# Minibinder design review: Streptomyces killer toxin-like beta/gamma crystallin domain-containing protein

The target is the Streptomyces killer toxin-like beta/gamma crystallin domain-containing protein from Actinomycetes.

Target sequence: MATMFTLAAITAATLVTTASPAAATASGCTAARDIGLVCGEVIGSGLHISTATVTRTRPGWPVSGNVCDYQGLITVYNSSGSQIYQQRSPKHSGCTFYIGWFDFNVNRYFPNNSKISLSFYEYGVHQGTVSFKITT

Starting minibinder sequence: MKERPRTFPFTDDDGRERVRIAYRYRVPVGEEAPVSVDELIPLNRDPAFELVFAFVFRQPDGDPDYYYSIFVLDFRRRR

Folding the sequences together gives this model.
């Protein structure tokens, strides 16, 4: 199962595959609002999510750039679409070259058919969201 | 200490298959990451893929006695 986001400048529908219930990794990317990618990775087993990673990368060579004043957000919704979990990363002040990166220690179970969304912000502006479905 | 690589498949603007791989090593200040190129870029040996770019740089760890050494490699499927 997959959730797609379409950005105005580049229509790159990144479909996120569900992780296998047994010790699986799901990953996927979407185009960032300000060029580049927002990518997510979730490690879990069945309905248990261990860790989740959200990254933001600038374009590659020869044009690259910095990622500045950034923050990650993980949000989980149950099958009815109600928010049941959220964690914000600390805000990173200043700039880093090329990639912004945050790991969330989740370590919990979620209801079947929940959706886990990983979002990335720069200067408080949403760059993109990648989502994964949590199933048995 | 080597963390599990983060691997991100995607489709670029030309519709070609891409894979971006990020490696992160937590390294004591004054030392360098103990890694060979062959260990970093397993797709470099895969004839179906070609390297598009590679970046190597450092980021703060939060602990002044350590830094993160970051390697980012981006591959594209050959036509």
């Amino acid at each position: 199962m997959a959730t797609m986001f379409t950005l105005a400048a580049i229509t790159a529908a990144t479909l996120v595959t569900t992780a296998s219930p047994a010790a699986a990794t799901a990953s996927g990317c979407t185009a960032a609002r300000d060029i580049g990618l927002v990518c997510g990775e979730v490690i879990g087993s069945g309905l248990h999510i261990s860790t989740a990673t959200v990254t933001r990368t600038r374009p590659g060579w020869p044009v690259s750039g910095n990622v500045c004043d950034y923050q990650g957000l993980i949000t989980v919704y149950n099958s009815s679409g109600s928010q049941i979990y959220q964690q914000r990363s600390p805000k990173h002040s200043g700039c880093t070259f090329y990639i912004g990166w945050f790991d969330f220690n989740v370590n919990r179970y979620f209801p079947n058919n929940s959706k886990i969304s990983l979002s990335f912000y720069e200067y408080g502006v949403h760059q993109g969201t990648v989502s994964f479905k949590i199933t048995t | 200490m080597k963390e599990r690589p983060r691997t991100f498949p995607f489709t670029d603007d030309d519709g070609r298959e891409r894979v971006r791989i990020a490696y992160r090593y937590r390294v004591p200040v004054g030392e360098e990451a103990p890694v060979s190129v062959d260990e970093l870029i397993p797709l470099n040996r895969d004839p179906a893929f070609e390297l598009v770019f590679a970046f190597v740089f450092r980021q703060p760890d939060g602990d002044p006695d350590y830094y993160y050494s970051i390697f980012v490699l981006d591959f594209r499927r050959r036509r």

All structures and outcomes here are computed predictions, and none rests on a binding measurement.

## Arg6 to Lys and Arg20 to Pro

Changing Arg6 to Lys and Arg20 to Pro greatly reduces predicted binding relative to the starting design, which remains the reference. Arg6, in the binder's first strand, forms salt bridges with target Glu41 and Asp103, hydrogen bonds to Thr53 and rests against Trp101. Arg20, in the second strand, hydrogen bonds to target Thr57 and Tyr98. The variant cannot be placed reliably on the target. Lysine lacks arginine's broad hydrogen-bonding head and proline tends to disrupt strands, so either could be responsible.

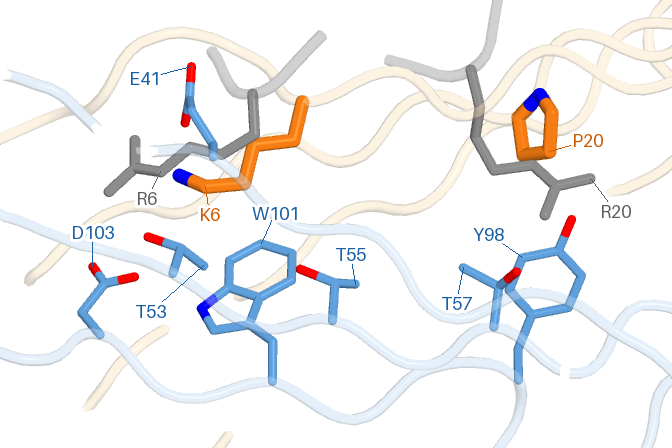
Binder Arg6 to Lys and Arg20 to Pro, with old side chains in gray, new ones in orange, and target residues including Glu41, Thr57, Tyr98 and Asp103 in blue. Dashes in these pictures mark polar contacts in a single prediction; the description keeps to bonds found in a majority of the models.

## Arg24 to Leu

With Arg24 changed to Leu, the design is expected to be a much weaker binder, and the reference stands. This second-strand arginine lies against target Trp101 and pairs with Asp103, whereas the leucine variant finds no dependable binding position. Leucine keeps hydrocarbon bulk but has no charge, which suggests that the salt bridge matters.

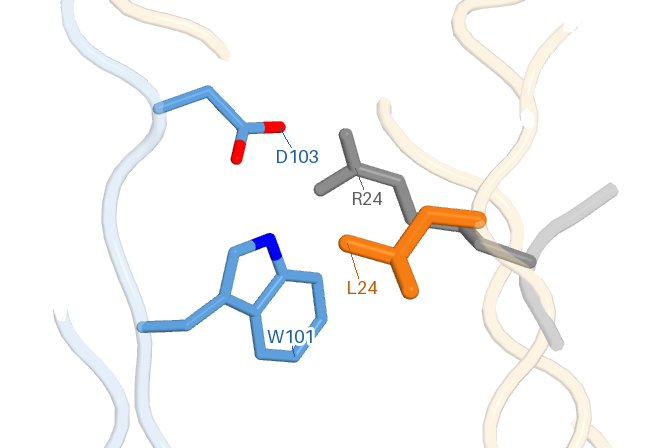
Binder Arg24 to Leu, beside target Trp101 and Asp103.

## Glu3 to Gln and Ile70 to Asn

The variant combining Glu3 to Gln with Ile70 to Asn is far inferior by the score and is dropped. Glu3, in a binder loop, sits near the like charge of target Asp103, while Ile70, in the fourth strand, grazes target Ile99. The new complex is too uncertain to show contacts. Removing a repulsion ought to be harmless, so a polar asparagine unsettling the binder's sheet is the likelier cause, though neither substitution is tested alone.

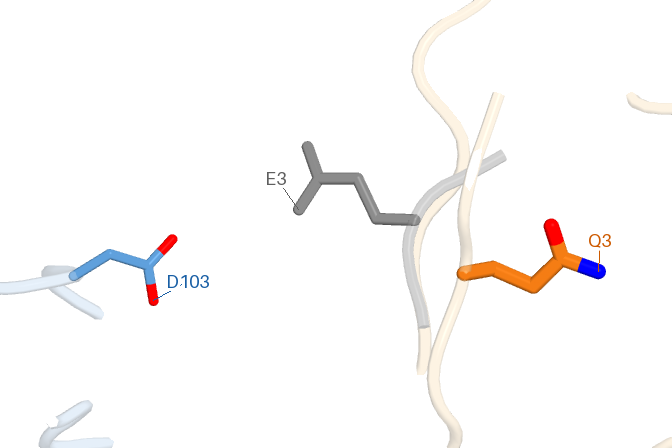
Binder Glu3 to Gln, with target Asp103.

## Phe55 to Val

Predicted binding is essentially unchanged by Phe55 to Val, and the reference stays. From the binder's third strand, the phenylalanine contacts target Gly60, Ser64, Phe97 and Tyr98, while valine only brushes Tyr98. Despite its broad footprint, the ring apparently brings little net benefit.

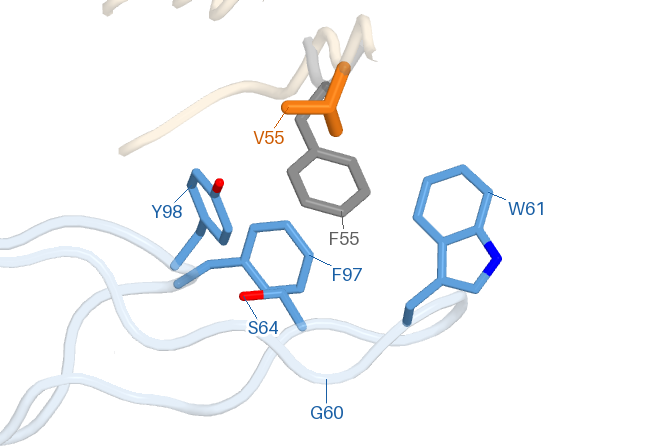
Binder Phe55 to Val, among target Gly60, Trp61, Ser64, Phe97 and Tyr98.

## Arg4 to Asn

The modelled interaction gets much weaker with Arg4 to Asn, which is not kept. From its binder loop, Arg4 forms a salt bridge with target Glu41 and leans on Ile43. With asparagine, no convincing complex emerges. A short, neutral side chain probably supplies neither the charge pairing nor the reach.

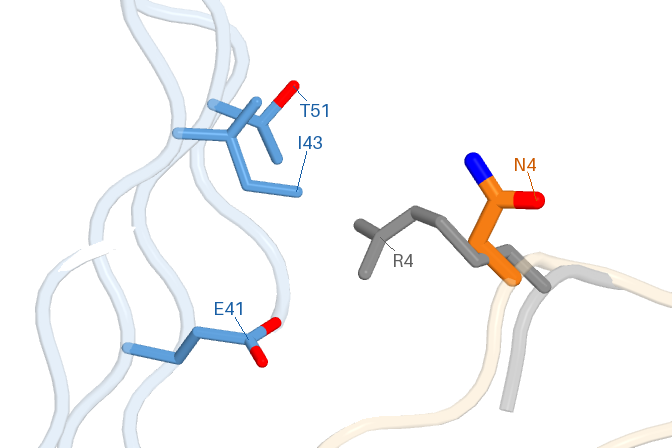
Binder Arg4 to Asn, with target Glu41, Ile43 and Thr51.

## Phe53 to Glu and Phe55 to Val

Together, Phe53 to Glu and Phe55 to Val are predicted to boost binding, and this variant becomes the reference. In the binder's third strand, Phe53 lay against target Gly60 and Tyr98. Glutamate only skims that tyrosine, while Val55 settles against it and gives up the old ring's other contacts. Binder Gln59 gains a hydrogen bond to the backbone of target Phe97, but binder Phe8 loses contact with target Thr55, and binder Arg20 loses its bond to Tyr98.

Since Val55 alone is neutral, the gain appears to need Glu53, by itself or with the valine. Shedding bulk may let the strand sit better against the target.

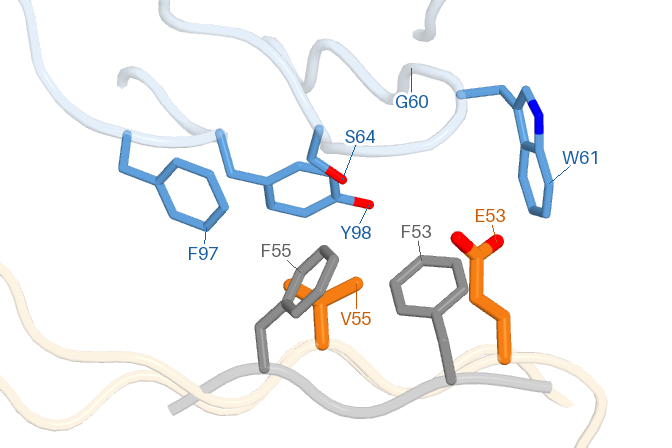
Binder Phe53 to Glu and Phe55 to Val, near target Gly60, Ser64, Phe97 and Tyr98.

## Phe8 to Asn

Phe8 to Asn is predicted to diminish binding sharply, so the phenylalanine stays. This first-strand ring covers target Cys29, Cys39, Gly40 and Glu41, and without it the binder's placement is uncertain. Glycine leaves the face of a strand open to a broad, flat ring, a role that small, polar asparagine is unlikely to fill.

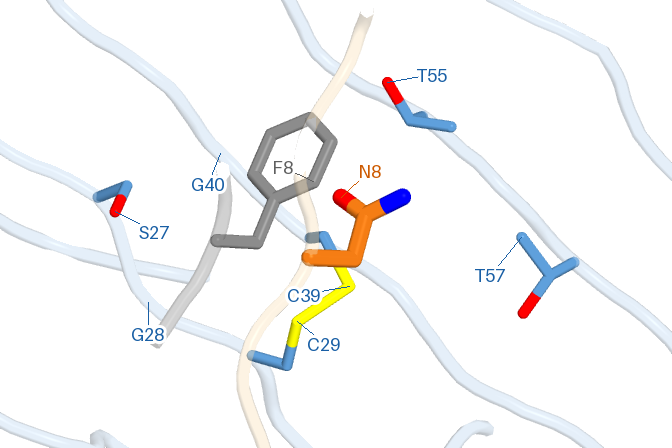
Binder Phe8 to Asn, with target residues including Cys29, Cys39 and Gly40.

## Pro9 to Arg

Predicted binding is improved by Pro9 to Arg, which joins the reference. The first-strand proline simply rests against target Ser27, whereas arginine makes a backbone hydrogen bond to it. Binder Thr7 gains a backbone bond to target Glu41 and binder Phe10 reaches target Gly28, although binder Arg6 loses its salt bridge to Glu41.

Proline has no amide hydrogen to donate, so the benefit plausibly comes from better strand pairing with the target and may owe little to the new charge.

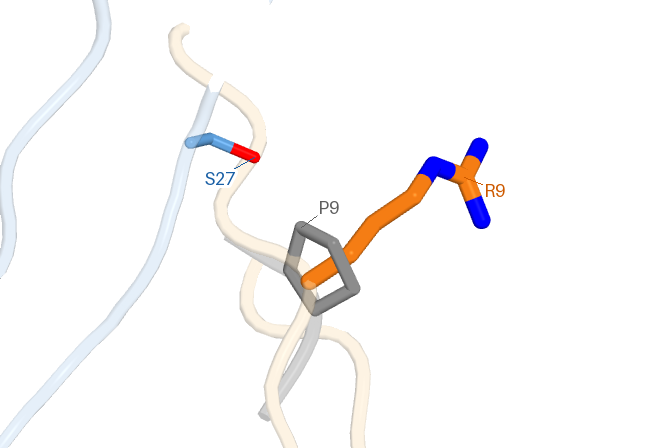
Binder Pro9 to Arg, beside target Ser27.

## Phe8 to Asn alongside Arg9

On the updated reference, Phe8 to Asn again greatly reduces predicted binding and is discarded. The ring still covers target Cys29, Cys39, Gly40 and Glu41, and asparagine again yields no trustworthy complex. The added backbone bonds nearby apparently cannot make up for the aromatic packing.

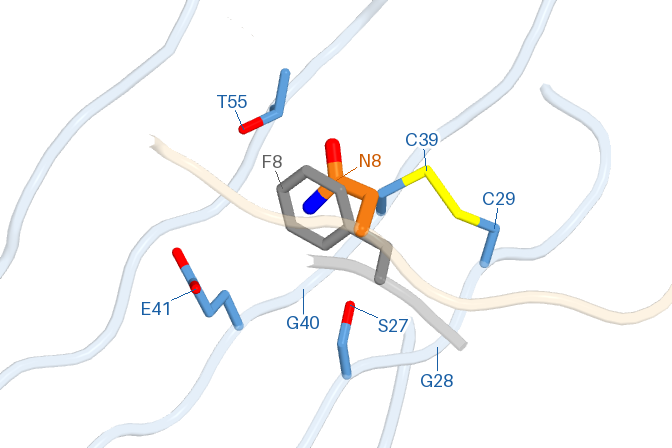
Binder Phe8 to Asn, with target residues including Cys29, Cys39, Gly40 and Glu41.

## Thr7 to His and Phe8 to Val

Pairing Thr7 to His with Phe8 to Val gives what is expected to be a far weaker binder, and neither is retained. In the reference, binder Thr7 bonds through its backbone to target Ser27 and Glu41, next to the patch under Phe8. The variant has no well-defined docking position. Histidine could in principle keep those bonds, so the likelier problem is that valine is too small to replace the ring, although the two effects are not separated.

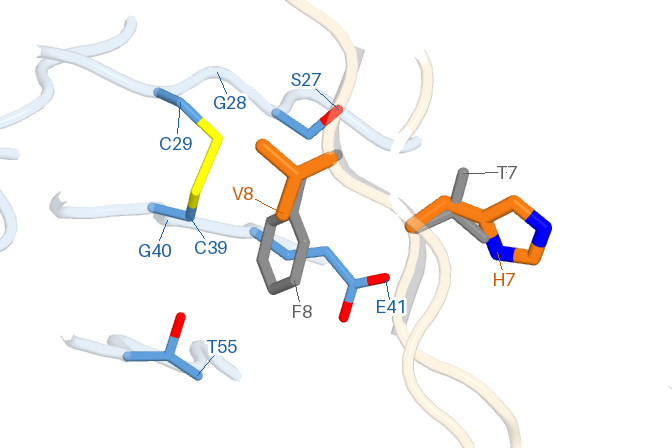
Binder Thr7 to His and Phe8 to Val, overlaid on the reference pose near target Ser27, Cys29, Cys39 and Glu41.

## Phe10 to Trp and Pro42 to Glu

The modelled interaction gets stronger with Phe10 to Trp and Pro42 to Glu, and both pass into the reference. Tryptophan, in the first strand, covers the same target residues as phenylalanine: Gly28, Cys29 and Leu37. Binder position 42, in the helix, makes no lasting target contact before or after. The larger ring may cover its patch more fully, or removing proline may steady the helix, but the contacts do not settle which helps.

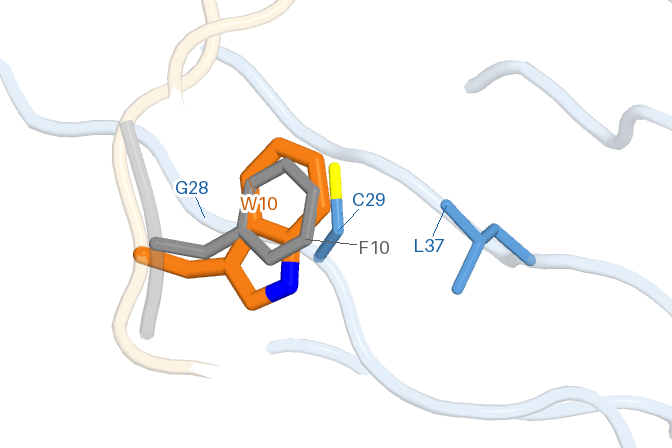
Binder Phe10 to Trp, with target Gly28, Cys29 and Leu37.

## Arg4 to Val and Gln59 to Ile

A variant with Arg4 to Val and Gln59 to Ile is far inferior by the score, leaving the reference as it is. Valine loses the arginine's hold on target Glu41 and Ile43. In the binder's third strand, isoleucine gives up glutamine's hydrogen bonds to the backbone of target Phe97 and Ile99, and only grazes Phe97. Either loss could contribute, though the first echoes Arg4 to Asn.

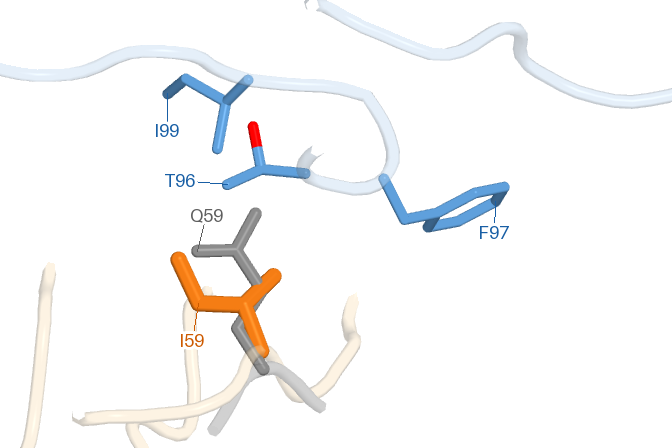
Binder Gln59 to Ile, near target Thr96, Phe97 and Ile99.

## Thr7 to Gly and Gln59 to Met

Thr7 to Gly with Gln59 to Met leaves predicted binding about the same, and the pair is not adopted. Glycine keeps the backbone bonds to target Ser27 and Glu41, which need no side chain. Methionine trades glutamine's hydrogen bonds for packing against target Thr96. Unless the substitutions offset each other, those glutamine bonds look replaceable, pointing further toward binder Arg4 as the costly loss in the previous variant.

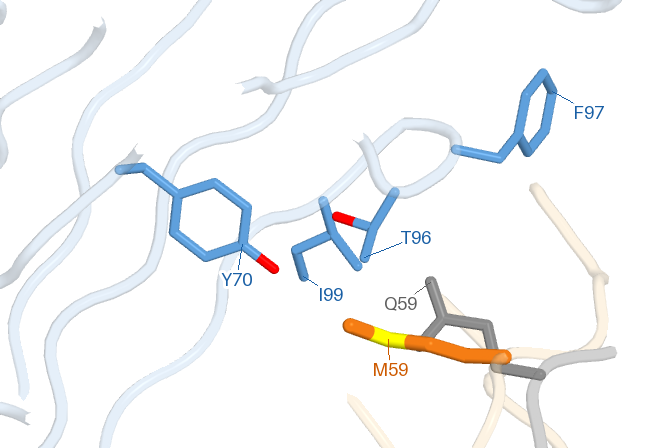
Binder Gln59 to Met, with target Tyr70, Thr96, Phe97 and Ile99.

## Arg24 to Pro

Arg24 to Pro is predicted to diminish binding and is set aside. Proline still touches target Trp101, and binder Ile70 now meets that ring too, but the salt bridge to target Asp103 is gone. As with leucine, a nonpolar side chain seems unable to replace the charge pair, and proline may also strain the strand.

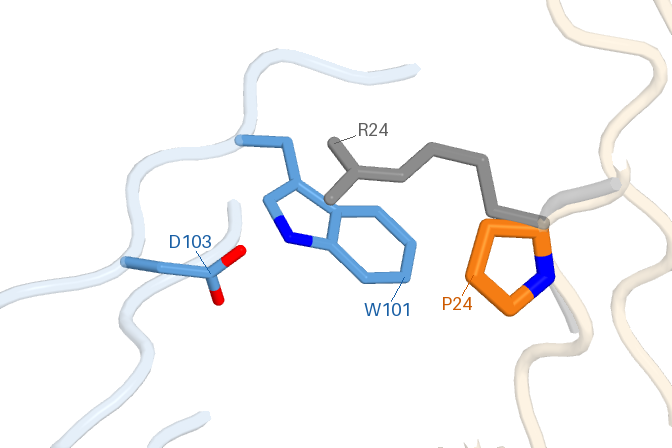
Binder Arg24 to Pro, beside target Trp101 and Asp103.

## Trp10 to Gln and Arg24 to Tyr

Combining Trp10 to Gln and Arg24 to Tyr makes the modelled interaction much weaker, so the reference holds. No credible bound arrangement is found. Glutamine removes the ring over target Gly28, Cys29 and Leu37, and tyrosine, even if it could lie against target Trp101, offers Asp103 no positive charge. Both may hurt, in unknown proportions.

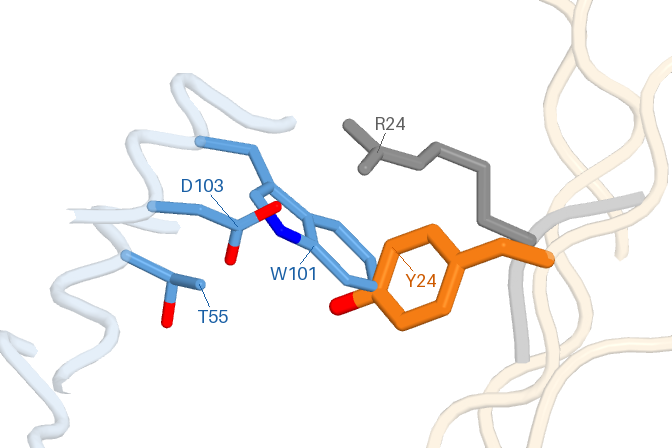
Binder Arg24 to Tyr, overlaid on the reference pose with target Thr55, Trp101 and Asp103.

## Phe57 to Val

With Phe57 to Val, the design is expected to be a stronger binder and becomes the reference. This third-strand valine keeps contact with target Phe97 and Tyr98 but no longer reaches Ile99. Binder Ile70 now sits against target Ile99 and Trp101, and binder Arg20 against target Cys39. The smaller side chain may allow the neighbouring strands to close onto the target.

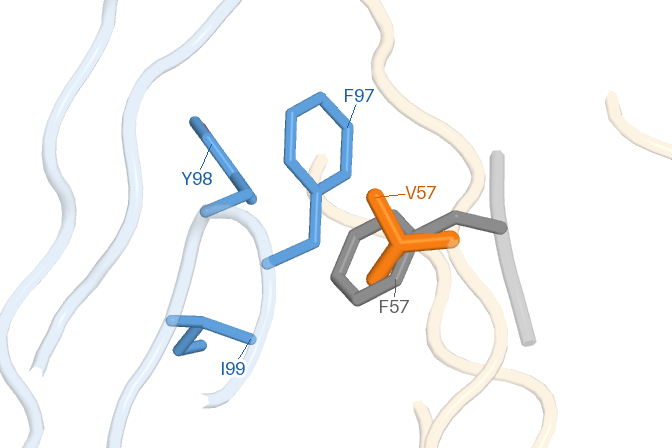
Binder Phe57 to Val, with target Phe97, Tyr98 and Ile99.

## Arg6 to Gly

Predicted binding is reduced by Arg6 to Gly, which is not carried forward. In the reference, the arginine lies along target Glu41, Thr53 and Trp101, hydrogen bonds to Thr53 and forms a salt bridge with Asp103. Glycine keeps only a glancing contact with Glu41, and binder Arg20 comes away from target Cys39. The cost probably reflects both lost packing and lost polar bonds.

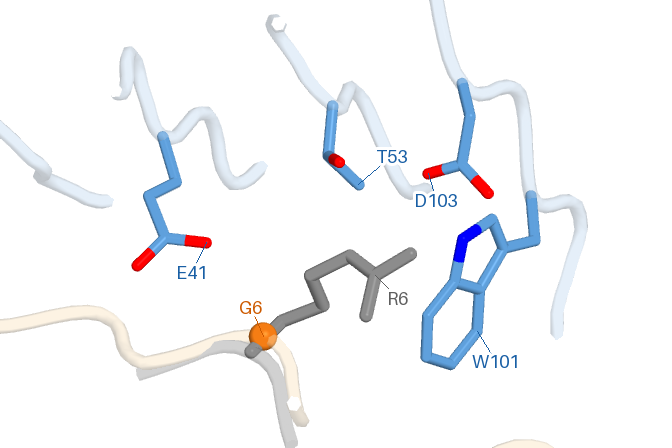
Binder Arg6 to Gly, among target Glu41, Thr53, Trp101 and Asp103.

## Arg6 to Tyr

The Arg6 to Tyr variant is inferior by the score, and the arginine remains. Tyrosine preserves packing against target Glu41, Thr53 and Trp101, and both touches and hydrogen bonds to Asp103. Binder Glu3 also no longer sits near that like charge. However, the salt bridge and the bond to target Thr53 are lost, suggesting that filling this space is not enough without arginine's charge and hydrogen bonding.

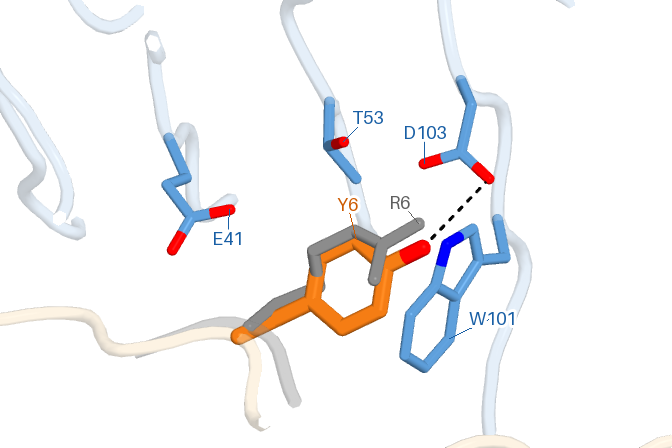
Binder Arg6 to Tyr, among target Glu41, Thr53, Trp101 and Asp103.

## The resulting design

The best design carries Pro9 to Arg, Phe10 to Trp, Pro42 to Glu, Phe53 to Glu, Phe55 to Val and Phe57 to Val. It is expected to be a much stronger binder than the start, and its interface is modelled with confidence.

Final sequence: MKERPRTFRWTDDDGRERVRIAYRYRVPVGEEAPVSVDELIELNRDPAFELVEAVVVRQPDGDPDYYYSIFVLDFRRRR

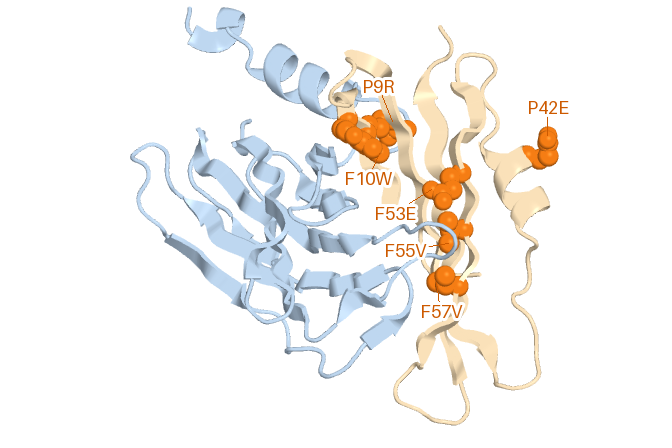
The whole final complex, with the target in pale blue, the binder in pale orange and side chains that differ from the start as orange spheres.

## What the predictions favor

The predictions favor a first binder strand that bonds through its backbone at positions 7 and 9 to target Ser27 and Glu41, with no proline at 9. The same strand should present aromatic rings: phenylalanine at 8 over target Cys29, Cys39 and Gly40, and a large ring at 10 over target Gly28 and Leu37. The preference for tryptophan there is seen only together with binder Glu42.

Arginine is favored at binder position 4, facing target Glu41, and at 6 and 24, where it lies against target Trp101 and pairs with Asp103. Around target Phe97 and Tyr98, the models prefer less bulk, with binder Glu53, Val55 and Val57, while hydrophobic Ile70 of the binder meets target Ile99 and Trp101.

The substitutions to avoid, on these predictions, are neutral residues at binder positions 4, 6 and 24, and small or polar ones at 8. Proline at 20 and polar residues at 10 or 70 are also suspect, though each appears only alongside another substitution.